A glutamate projects from one of the target's helices, a negative charge set among leucines, an isoleucine and a proline. Around it lies the site considered here, which takes in a second helix, a neighbouring strand and short stretches of loop. The target is a DUF2124 family protein from Methanomicrobium, possibly a single domain of it, and its partner is a 67-residue minibinder. Nothing here has been measured: the structures and the effects on binding all come from computation.

Target sequence: MQEIERYDGITGLLRPFKKYLEDLKLPAGSQVVFYGCSGTCLPIVELLAYAARTLPCRFIFVPFLSEEKAVCLEQVEDIGMQTVSRKTCGSDGAGGADGSCGACEPIKLDAAVAVIMGGLSMKSTGIPVADALKVISKYDCKRVGVCFMGFLEKEGWADALDLDLLIDATISPVRVLKKQD

Starting binder sequence: NKEVVRRLQGRLIVIIIMAKNKKLKKMAQDTLEDFQKTGDVKKLYKQMKKVNKFLLKILDGKVDENN

Structure prediction before any mutation:
């Protein structure tokens, strides 16, 4: 992969992601599917989706590689983007007193863009890269990696998944400050 | 909702760490600290709306990201 841009700060995480999706000119309703760890990557996924919220895309989060557990990301007023219960997926199901869906069918995935969050590549997850490749190879999709501290490259996932884009945030420099004698 | 609040706190932490704009960073810091002291979820949501709105101004180039 070739470095094409270098940023300092949060706009370097969010602007390149939105720009890339814009340049793809995705048909309305195209799915952008994030694959990531359930706890720690969700704030980042929610920020990425929020940055791109004006695009006519469906944003979907899959915990780890468990596609049967896929949930939508939707804009909730005041909060920004947030994962929503499948039981709130509109008028076509039975549910609460307000006519909301009480039992939704699993989301049918057809990713136009697969976004692999770097936390998946950590050895502690126990996920072989081959499993991730098998999942995303089902789709004719662009493959995007978003990570911190070079994890996707370091663990060999960037090459093995043949990523089209990698957004990597590095904590550098680390300042050490000591009281002078 | 307990999970929503936890994710909002995580989002504020990401902004605090990564924002270069001093006002955005301070807004996120103040929002997080006020919630940690008071537990006031309604106020958290109001403050998050302001944080999100300012973040969009930066992303749209209407506010300098390096101030």
């Amino acid at each position: 992969m070739q470095e094409i841009e270098r940023y300092d700060g949060i706009t370097g995480l969010l602007r390149p992601f939105k720009k890339y999706l814009e340049d793809l000119k995705l048909p309305a309703g195209s799915q952008v599917v994030f694959y990531g760890c359930s706890g720690t990557c969700l704030p980042i996924v929610e920020l990425l989706a929020y940055a791109a919220r004006t695009l006519p895309c469906r944003f979907i989060f899959v915990p780890f590689l468990s596609e049967e557990k896929a949930v939508c990301l939707e804009q909730v007023e005041d909060i920004g983007m947030q994962t929503v219960s499948r039981k709130t997926c509109g008028s076509d199901g039975a549910g609460g007193a307000d006519g909301s869906c009480g039992a939704c069918e699993p989301i049918k995935l057809d990713a136009a863009v697969a976004v692999i969050m770097g936390g998946l590549s950590m050895k502690s997850t126990g996920i072989p890269v081959a499993d991730a490749l098998k999942v995303i190879s089902k789709y004719d999709c662009k493959r995007v990696g978003v990570c911190f501290m070079g994890f996707l490259e370091k663990e060999g996932w960037a090459d093995a998944l043949d990523l089209d884009l990698l957004i990597d945030a590095t904590i550098s420099p680390v300042r050490v400050l000591k009281k002078q004698d | 909702n307990k999970e929503v609040v936890r994710r909002l706190q995580g989002r504020l932490i990401v902004i605090i760490i990564m924002a270069k704009n001093k006002k955005l960073k301070k807004m996120a810091q103040d929002t997080l600290e006020d919630f940690q002291k008071t537990g006031d979820v309604k106020k958290l949501y109001k403050q998050m709306k302001k944080v999100n709105k300012f973040l969009l101004k930066i992303l749209d180039g209407k506010v300098d990201e390096n101030n």

At the start, the binder's first helix places Arg7 and Arg11 against that glutamate, Glu46, while Val14, Ile15 and Met18 meet hydrophobic target side chains. Its third helix runs from the target's Asp78 and Ile79, past Tyr50, to Leu14 and Arg15. Each design below carries mutations in the binder and is compared with its parent, the best design up to that point.

The first design combines A19V, I58V, L59F and E65G, and is predicted to bind far worse. Val19 settles against the target's Ile10, but Val58 lacks the backbone hydrogen bond that Ile58 makes to the target's Arg15. Phe59 loses its own bond to Arg15 and exchanges contact with the target's Thr11 for packing on Arg15 and Lys18. Gly65 gives up the glutamate's hydrogen bond to Thr11 and its salt bridge to Arg15. The attachment to this target helix thus appears to loosen, although no single mutation can be blamed. The starting design remains the parent.

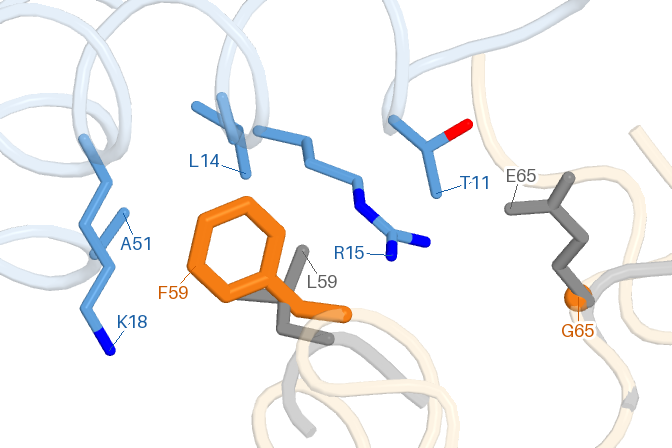
L59F and E65G near the target's Thr11, Leu14, Arg15, Lys18 and Ala51, with old side chains in gray, new ones in orange and target residues in blue. In every panel, a dashed line is a polar contact in that particular model; only those that persist from model to model count as bonds in the text.

With R11Q, predicted affinity increases. Arg11, in the first helix, forms a salt bridge with the target's Glu46 and reaches the backbone of Ile79 and Met81. Gln11 abandons these for a neutral hydrogen bond to Glu46, still touching Leu47 and now also Pro43. The lost polar contacts do not explain a gain. One possibility is that Arg7 and Arg11 crowd the same carboxylate, so that removing one charge relieves repulsion. This design becomes the parent.

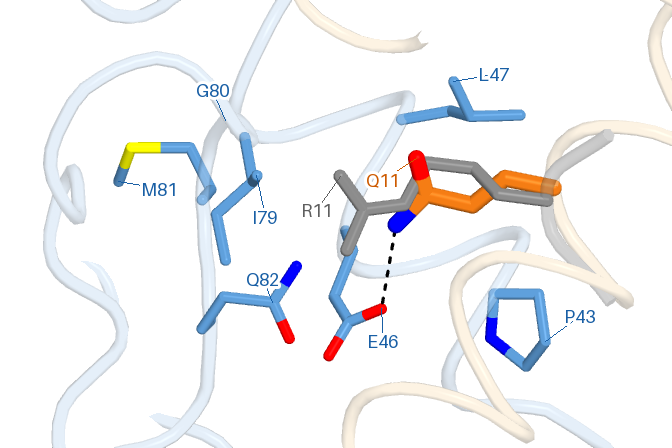
R11Q with the target's Pro43, Glu46, Leu47 and the stretch from Ile79 to Gln82.

R7T, one helical turn away, also ranks better. Arg7 pairs with the target's Glu46 and hydrogen-bonds to Gln82 and Thr83. Threonine gives up the salt bridge and the bond to Thr83, yet hydrogen-bonds to Glu46 and Gln82 and preserves the packing on Leu42 and Glu46. A short side chain plausibly does this work at a lower cost in conformational freedom. Thr7 is carried forward.

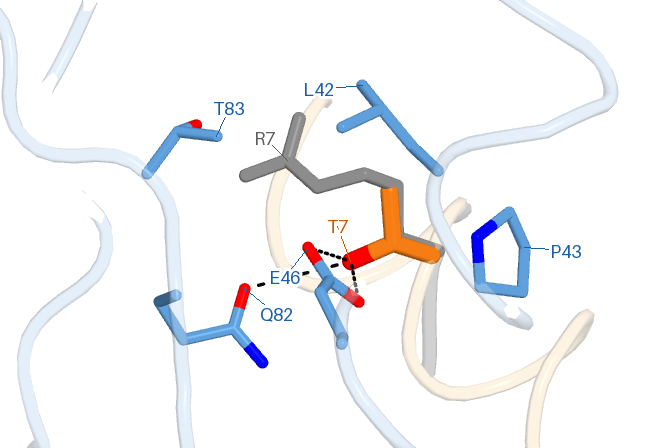
R7T among the target's Leu42, Pro43, Glu46, Gln82 and Thr83.

Q11K leaves predicted affinity essentially unchanged. Lysine restores a salt bridge to the target's Glu46 and hydrogen bonds to the backbone of Ile79 and Met81, neither of which glutamine provides. These gains may be offset by the cost of stripping water from a charged group. The parent keeps Gln11.

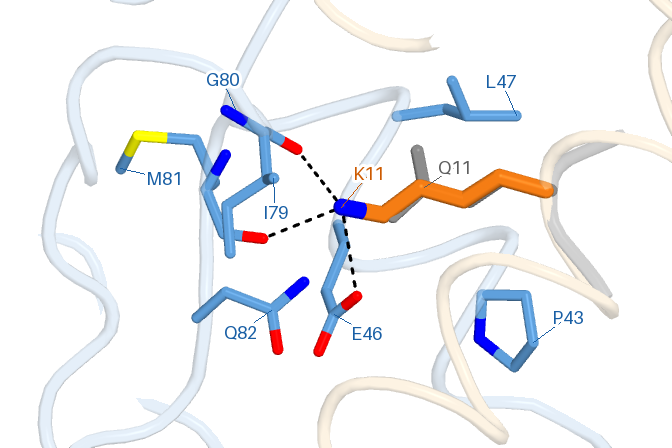
Q11K beside the target's Pro43, Glu46, Leu47, Ile79 and Met81.

The design carrying G61R ranks level with the parent. Gly61, in the loop after the third helix, only grazes the target's Arg15. An arginine packs against that residue but brings two positive charges together, and the effects may cancel. The mutation is not kept.

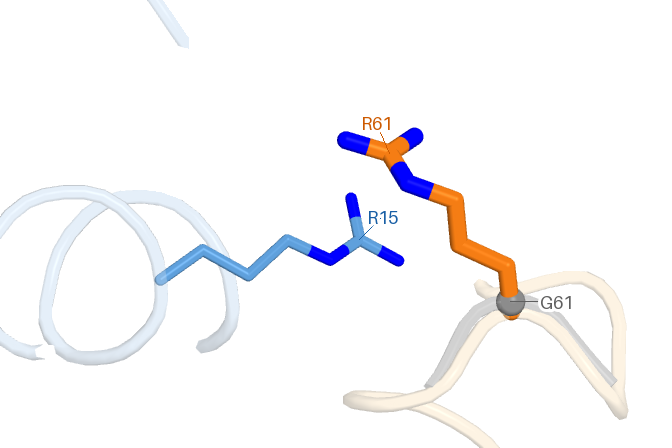
G61R next to the target's Arg15.

Q11R is predicted to bind about as well as the parent. Unlike glutamine, arginine forms a salt bridge with the target's Glu46 and hydrogen-bonds to Gln82 and the backbone of Ile79 and Met81. Arginine ranks below glutamine when position 7 is also arginine, but equals it beside Thr7, which supports the idea that the earlier difficulty lies in the pair. Gln11 stays.

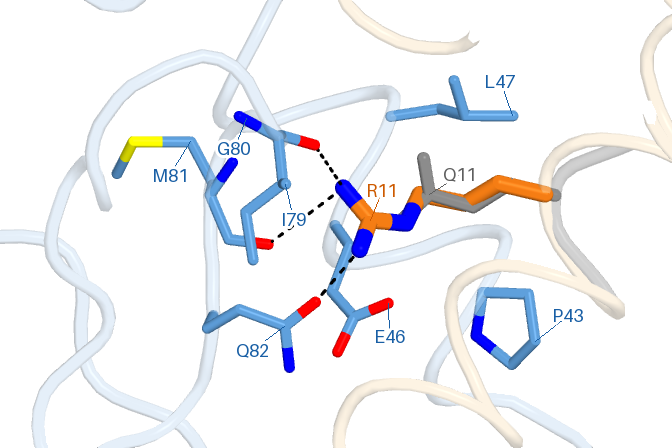
Q11R with the target's Glu46, Leu47, Ile79, Met81 and Gln82.

Predicted affinity decreases with V14P. Val14 rests on the target's Leu47, whereas proline shifts to Ile44. Further along the binder, Ile15 leaves the target's Ile10, and Met18 leaves Leu13 and Phe148. Proline cannot donate a helical backbone hydrogen bond, so it probably distorts the first helix as well as removing a useful hydrophobic contact. Valine is retained.

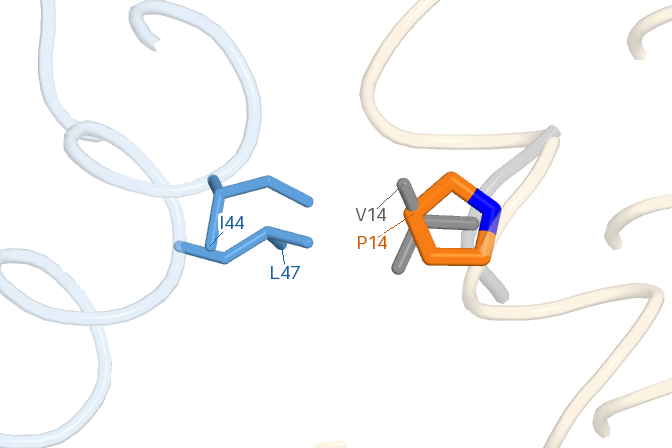
V14P near the target's Ile44 and Leu47.

Together, Q11K, K43R, K50G and I58V give a design that is predicted to bind better. Lys11 again engages the target's Glu46 and the backbone of Ile79 and Met81. Positions 43 and 50, in the third helix, have no persistent contact with the target before or after, and Val58 keeps the backbone bond to its Arg15. The binder's Met48 newly packs on Ile79, suggesting a small adjustment of that helix. Since Q11K alone is neutral and the others are not isolated, the gain belongs to the combination. All four pass into the new parent.

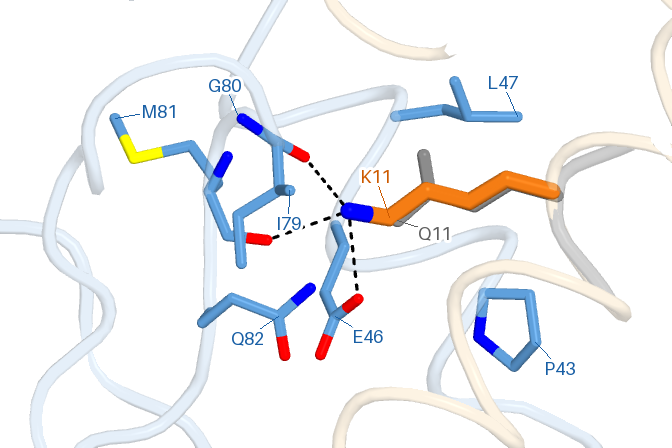
Q11K, one of this design's mutations, with the target's Pro43, Glu46, Leu47, Ile79 and Met81.

D64S makes no appreciable difference to the ranking. Neither aspartate nor serine at this loop position holds a contact with the target. The adjacent Glu65 loses its salt bridge to the target's Arg15 while gaining contacts with Gly9 and the backbone of Thr11, as might be expected of a mobile tail. The parent is unchanged.

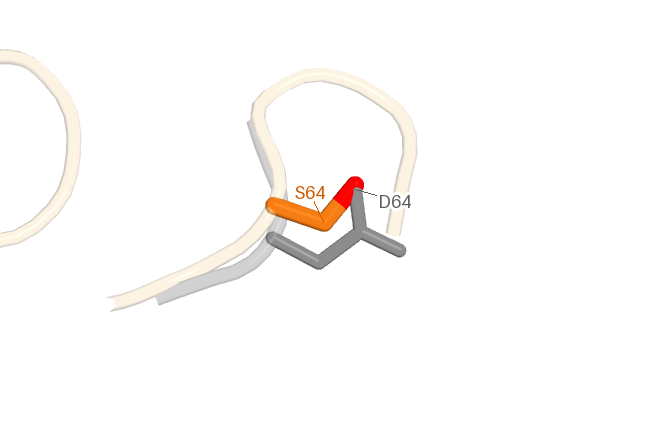
D64S, with no target residue near enough to be drawn.

For N66H, predicted affinity again holds steady. Asn66, near the binder's C-terminus, has no stable partner, while histidine packs on the target's Asp8 and hydrogen-bonds to it. However, the binder's Glu65 comes close to the like charge of Asp8 and loses its salt bridge to Arg15. The tail seems merely to trade contacts, and the histidine is not adopted.

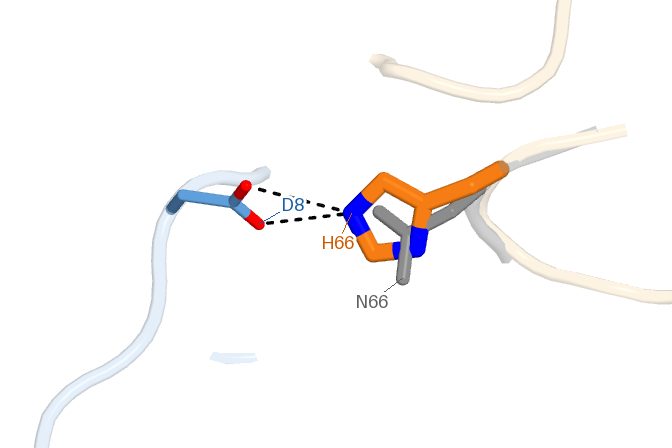
N66H beside the target's Asp8.

K46R ranks alongside the parent. This position in the binder's third helix makes no lasting contact with the target as either lysine or arginine, and the exchange conserves the charge. Lys46 stays.

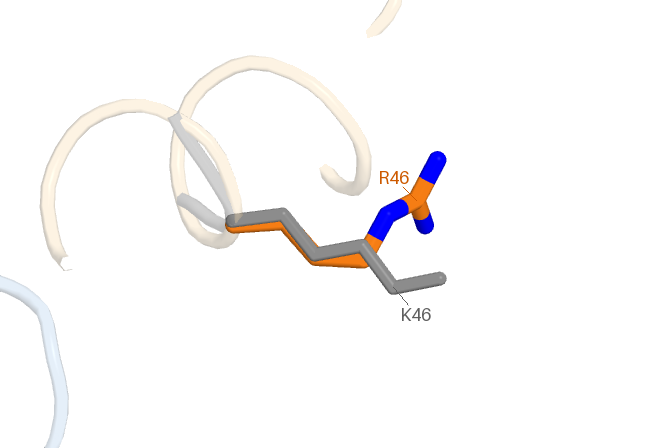
K46R, shown without target residues because none lies close enough.

The reversion K11Q is predicted to bind neither better nor worse. Glutamine replaces the salt bridge to the target's Glu46 with a hydrogen bond and loses the bonds to the backbone of Ile79 and Met81. The binder's Val4 and Met48 also lose their packing on Gln82 and Ile79, respectively. Lysine therefore appears unnecessary for the advantage of the four-mutation design, although it remains in the parent.

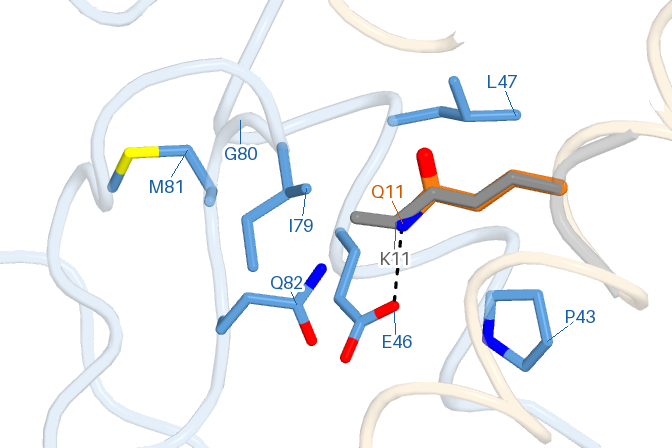
K11Q against the target's Pro43, Glu46, Leu47, Ile79 and Met81.

V14S ranks worse. Where valine packs on the target's Leu47, the small polar serine scarcely reaches either Leu47 or Ile44, and the binder's Ile15 once more separates from the target's Ile10. Serine and proline fare similarly despite their different chemistry, which suggests that a branched hydrophobic side chain here helps to seat the first helix. Val14 is kept.

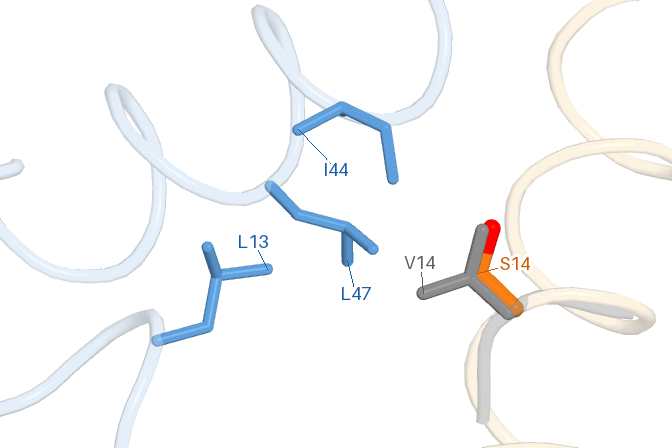
V14S near the target's Leu13, Ile44 and Leu47.

With K11R, predicted affinity is much the same. Arginine reproduces the lysine's packing, its salt bridge to the target's Glu46 and its bonds to the backbone of Ile79 and Met81, and adds a hydrogen bond to Gln82. In the presence of Thr7, then, glutamine, lysine and arginine are effectively interchangeable. The parent retains lysine.

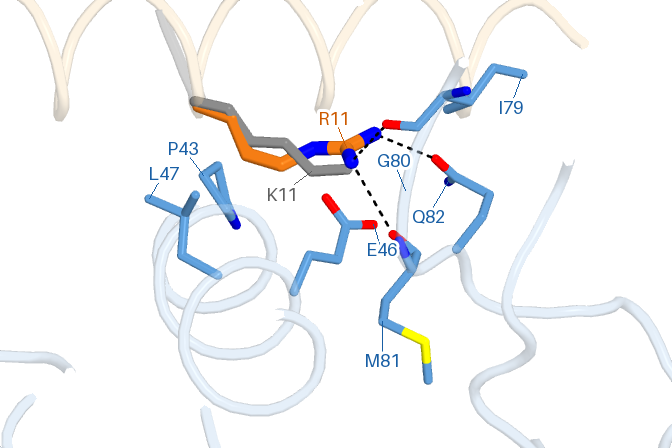
K11R with the target's Glu46, Leu47, Ile79, Met81 and Gln82.

A design bearing V4A, Y45F, L55M and L56K ranks far worse. Ala4 loses most of the valine's contact with the target's Gln82, while Phe45 packs on Ile79 as tyrosine does. Position 55 moves from the target's Leu14 to Leu47 and Tyr50. Leu56 lies against Tyr50 and Arg53, but lysine loses the aromatic contact and sets its positive charge beside the arginine. That repulsion is a plausible contributor, though the four effects cannot be separated. None of the mutations is carried forward.

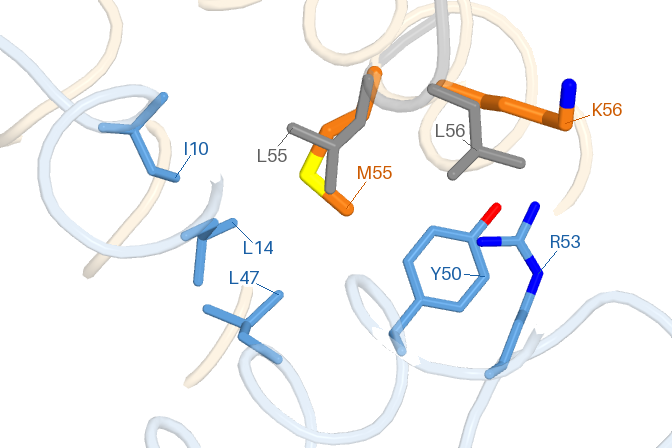
L55M and L56K among the target's Ile10, Leu14, Leu47, Tyr50 and Arg53.

M48R brings a large decrease in predicted affinity. Met48, in the third helix, packs on the target's Ile79, whereas arginine only brushes Leu47, Asp78 and Ile79. The binder's Lys49 and Asn52 lose their hydrogen bonds to the backbone of Asp78, and Lys11 loses its bond to that of Ile79. Because the methionine contact disappears without penalty in K11Q, the likelier cause is that a bulky, charged group in hydrophobic surroundings displaces this part of the target from the binder. Methionine stays.

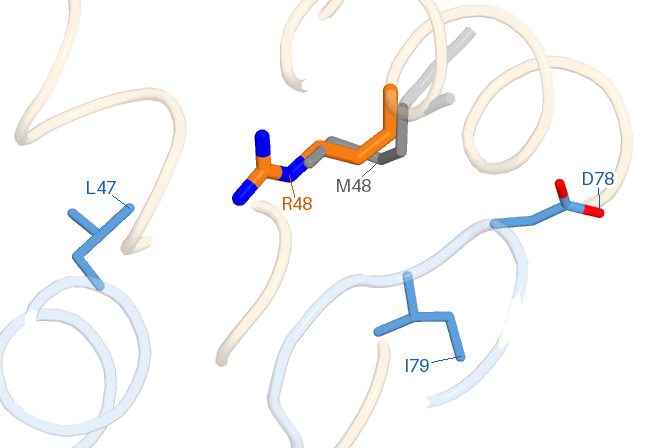
M48R beside the target's Leu47, Asp78 and Ile79.

L59W is predicted to bind much worse. Leu59 packs on the target's Thr11 and Leu14, with its backbone hydrogen-bonded to Arg15. Tryptophan keeps these contacts and extends its packing to Arg15, Lys18 and Ala51, but the binder's Val58 and Glu65 lose their links to Arg15. The indole may be too large to fit without shifting the end of the helix. This agrees with the poor ranking of the design containing Phe59, although other mutations accompany it there. Leucine is retained.

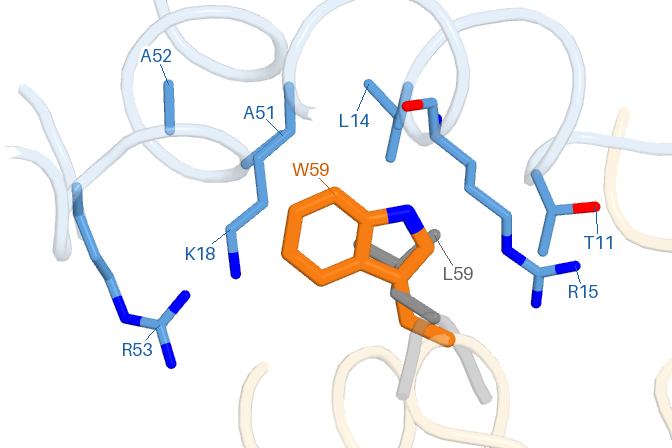
L59W with the target's Thr11, Leu14, Arg15, Lys18 and Ala51.

K49A has no clear effect on predicted affinity. Lysine and alanine both pack on the target's Asp78 and form the same main-chain hydrogen bond with it. The interaction appears to depend on where the third helix lies, with little contribution from the lysine's charge. The parent stands.

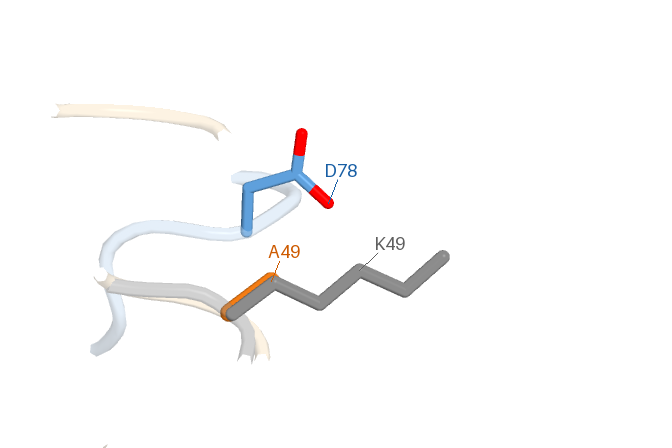
K49A next to the target's Asp78.

The best design overall is therefore the one produced by Q11K, K43R, K50G and I58V on the Thr7 background. It differs from the start by R7T, R11K, K43R, K50G and I58V, ranks far better, and has a confidently predicted interface.

Its sequence is: NKEVVRTLQGKLIVIIIMAKNKKLKKMAQDTLEDFQKTGDVKRLYKQMKGVNKFLLKVLDGKVDENN

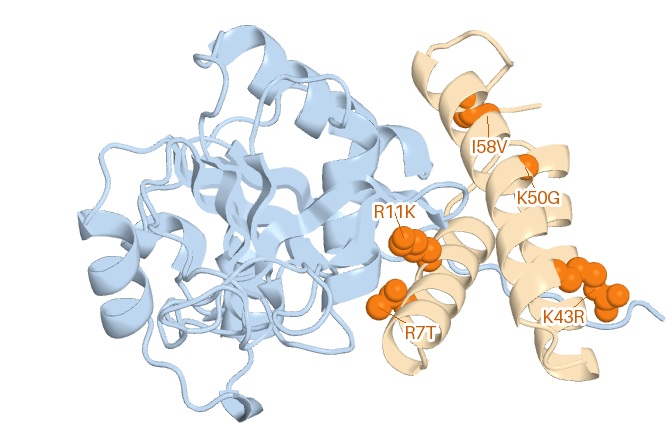
The whole final complex, with the target in pale blue, the binder in pale orange and the side chains that differ from the start as orange spheres.

For this target, the predictions favor a binder that meets Glu46 with a short hydrogen-bonding residue, threonine, at position 7 and a longer polar one at position 11. Glutamine, lysine and arginine all serve at the latter, provided that arginines do not occupy both positions. Further along the first helix, they favor valine at position 14 against the target's Leu47, with Ile15 and Met18 covering its Ile10, Leu13 and Phe148. Proline and serine at position 14 are best avoided.

On the third helix, the predictions favor an uncharged, hydrophobic methionine at position 48 beside the target's Ile79, with the backbone at position 49 and the side chain of Asn52 bonded to the main chain of Asp78. Leucine suits position 59, where the end of the helix must also present its backbone to the target's Arg15. The leucines at positions 55 and 56 are worth preserving, though that evidence comes from combined mutations. Arginine at 48 and a large aromatic at 59 are disfavored, as, less certainly, is a positive charge next to the target's Arg53. The side chains at binder positions 46, 49, 61, 64 and 66 tolerate the substitutions tried, and contacts added at the flexible C-terminal end bring no predicted gain.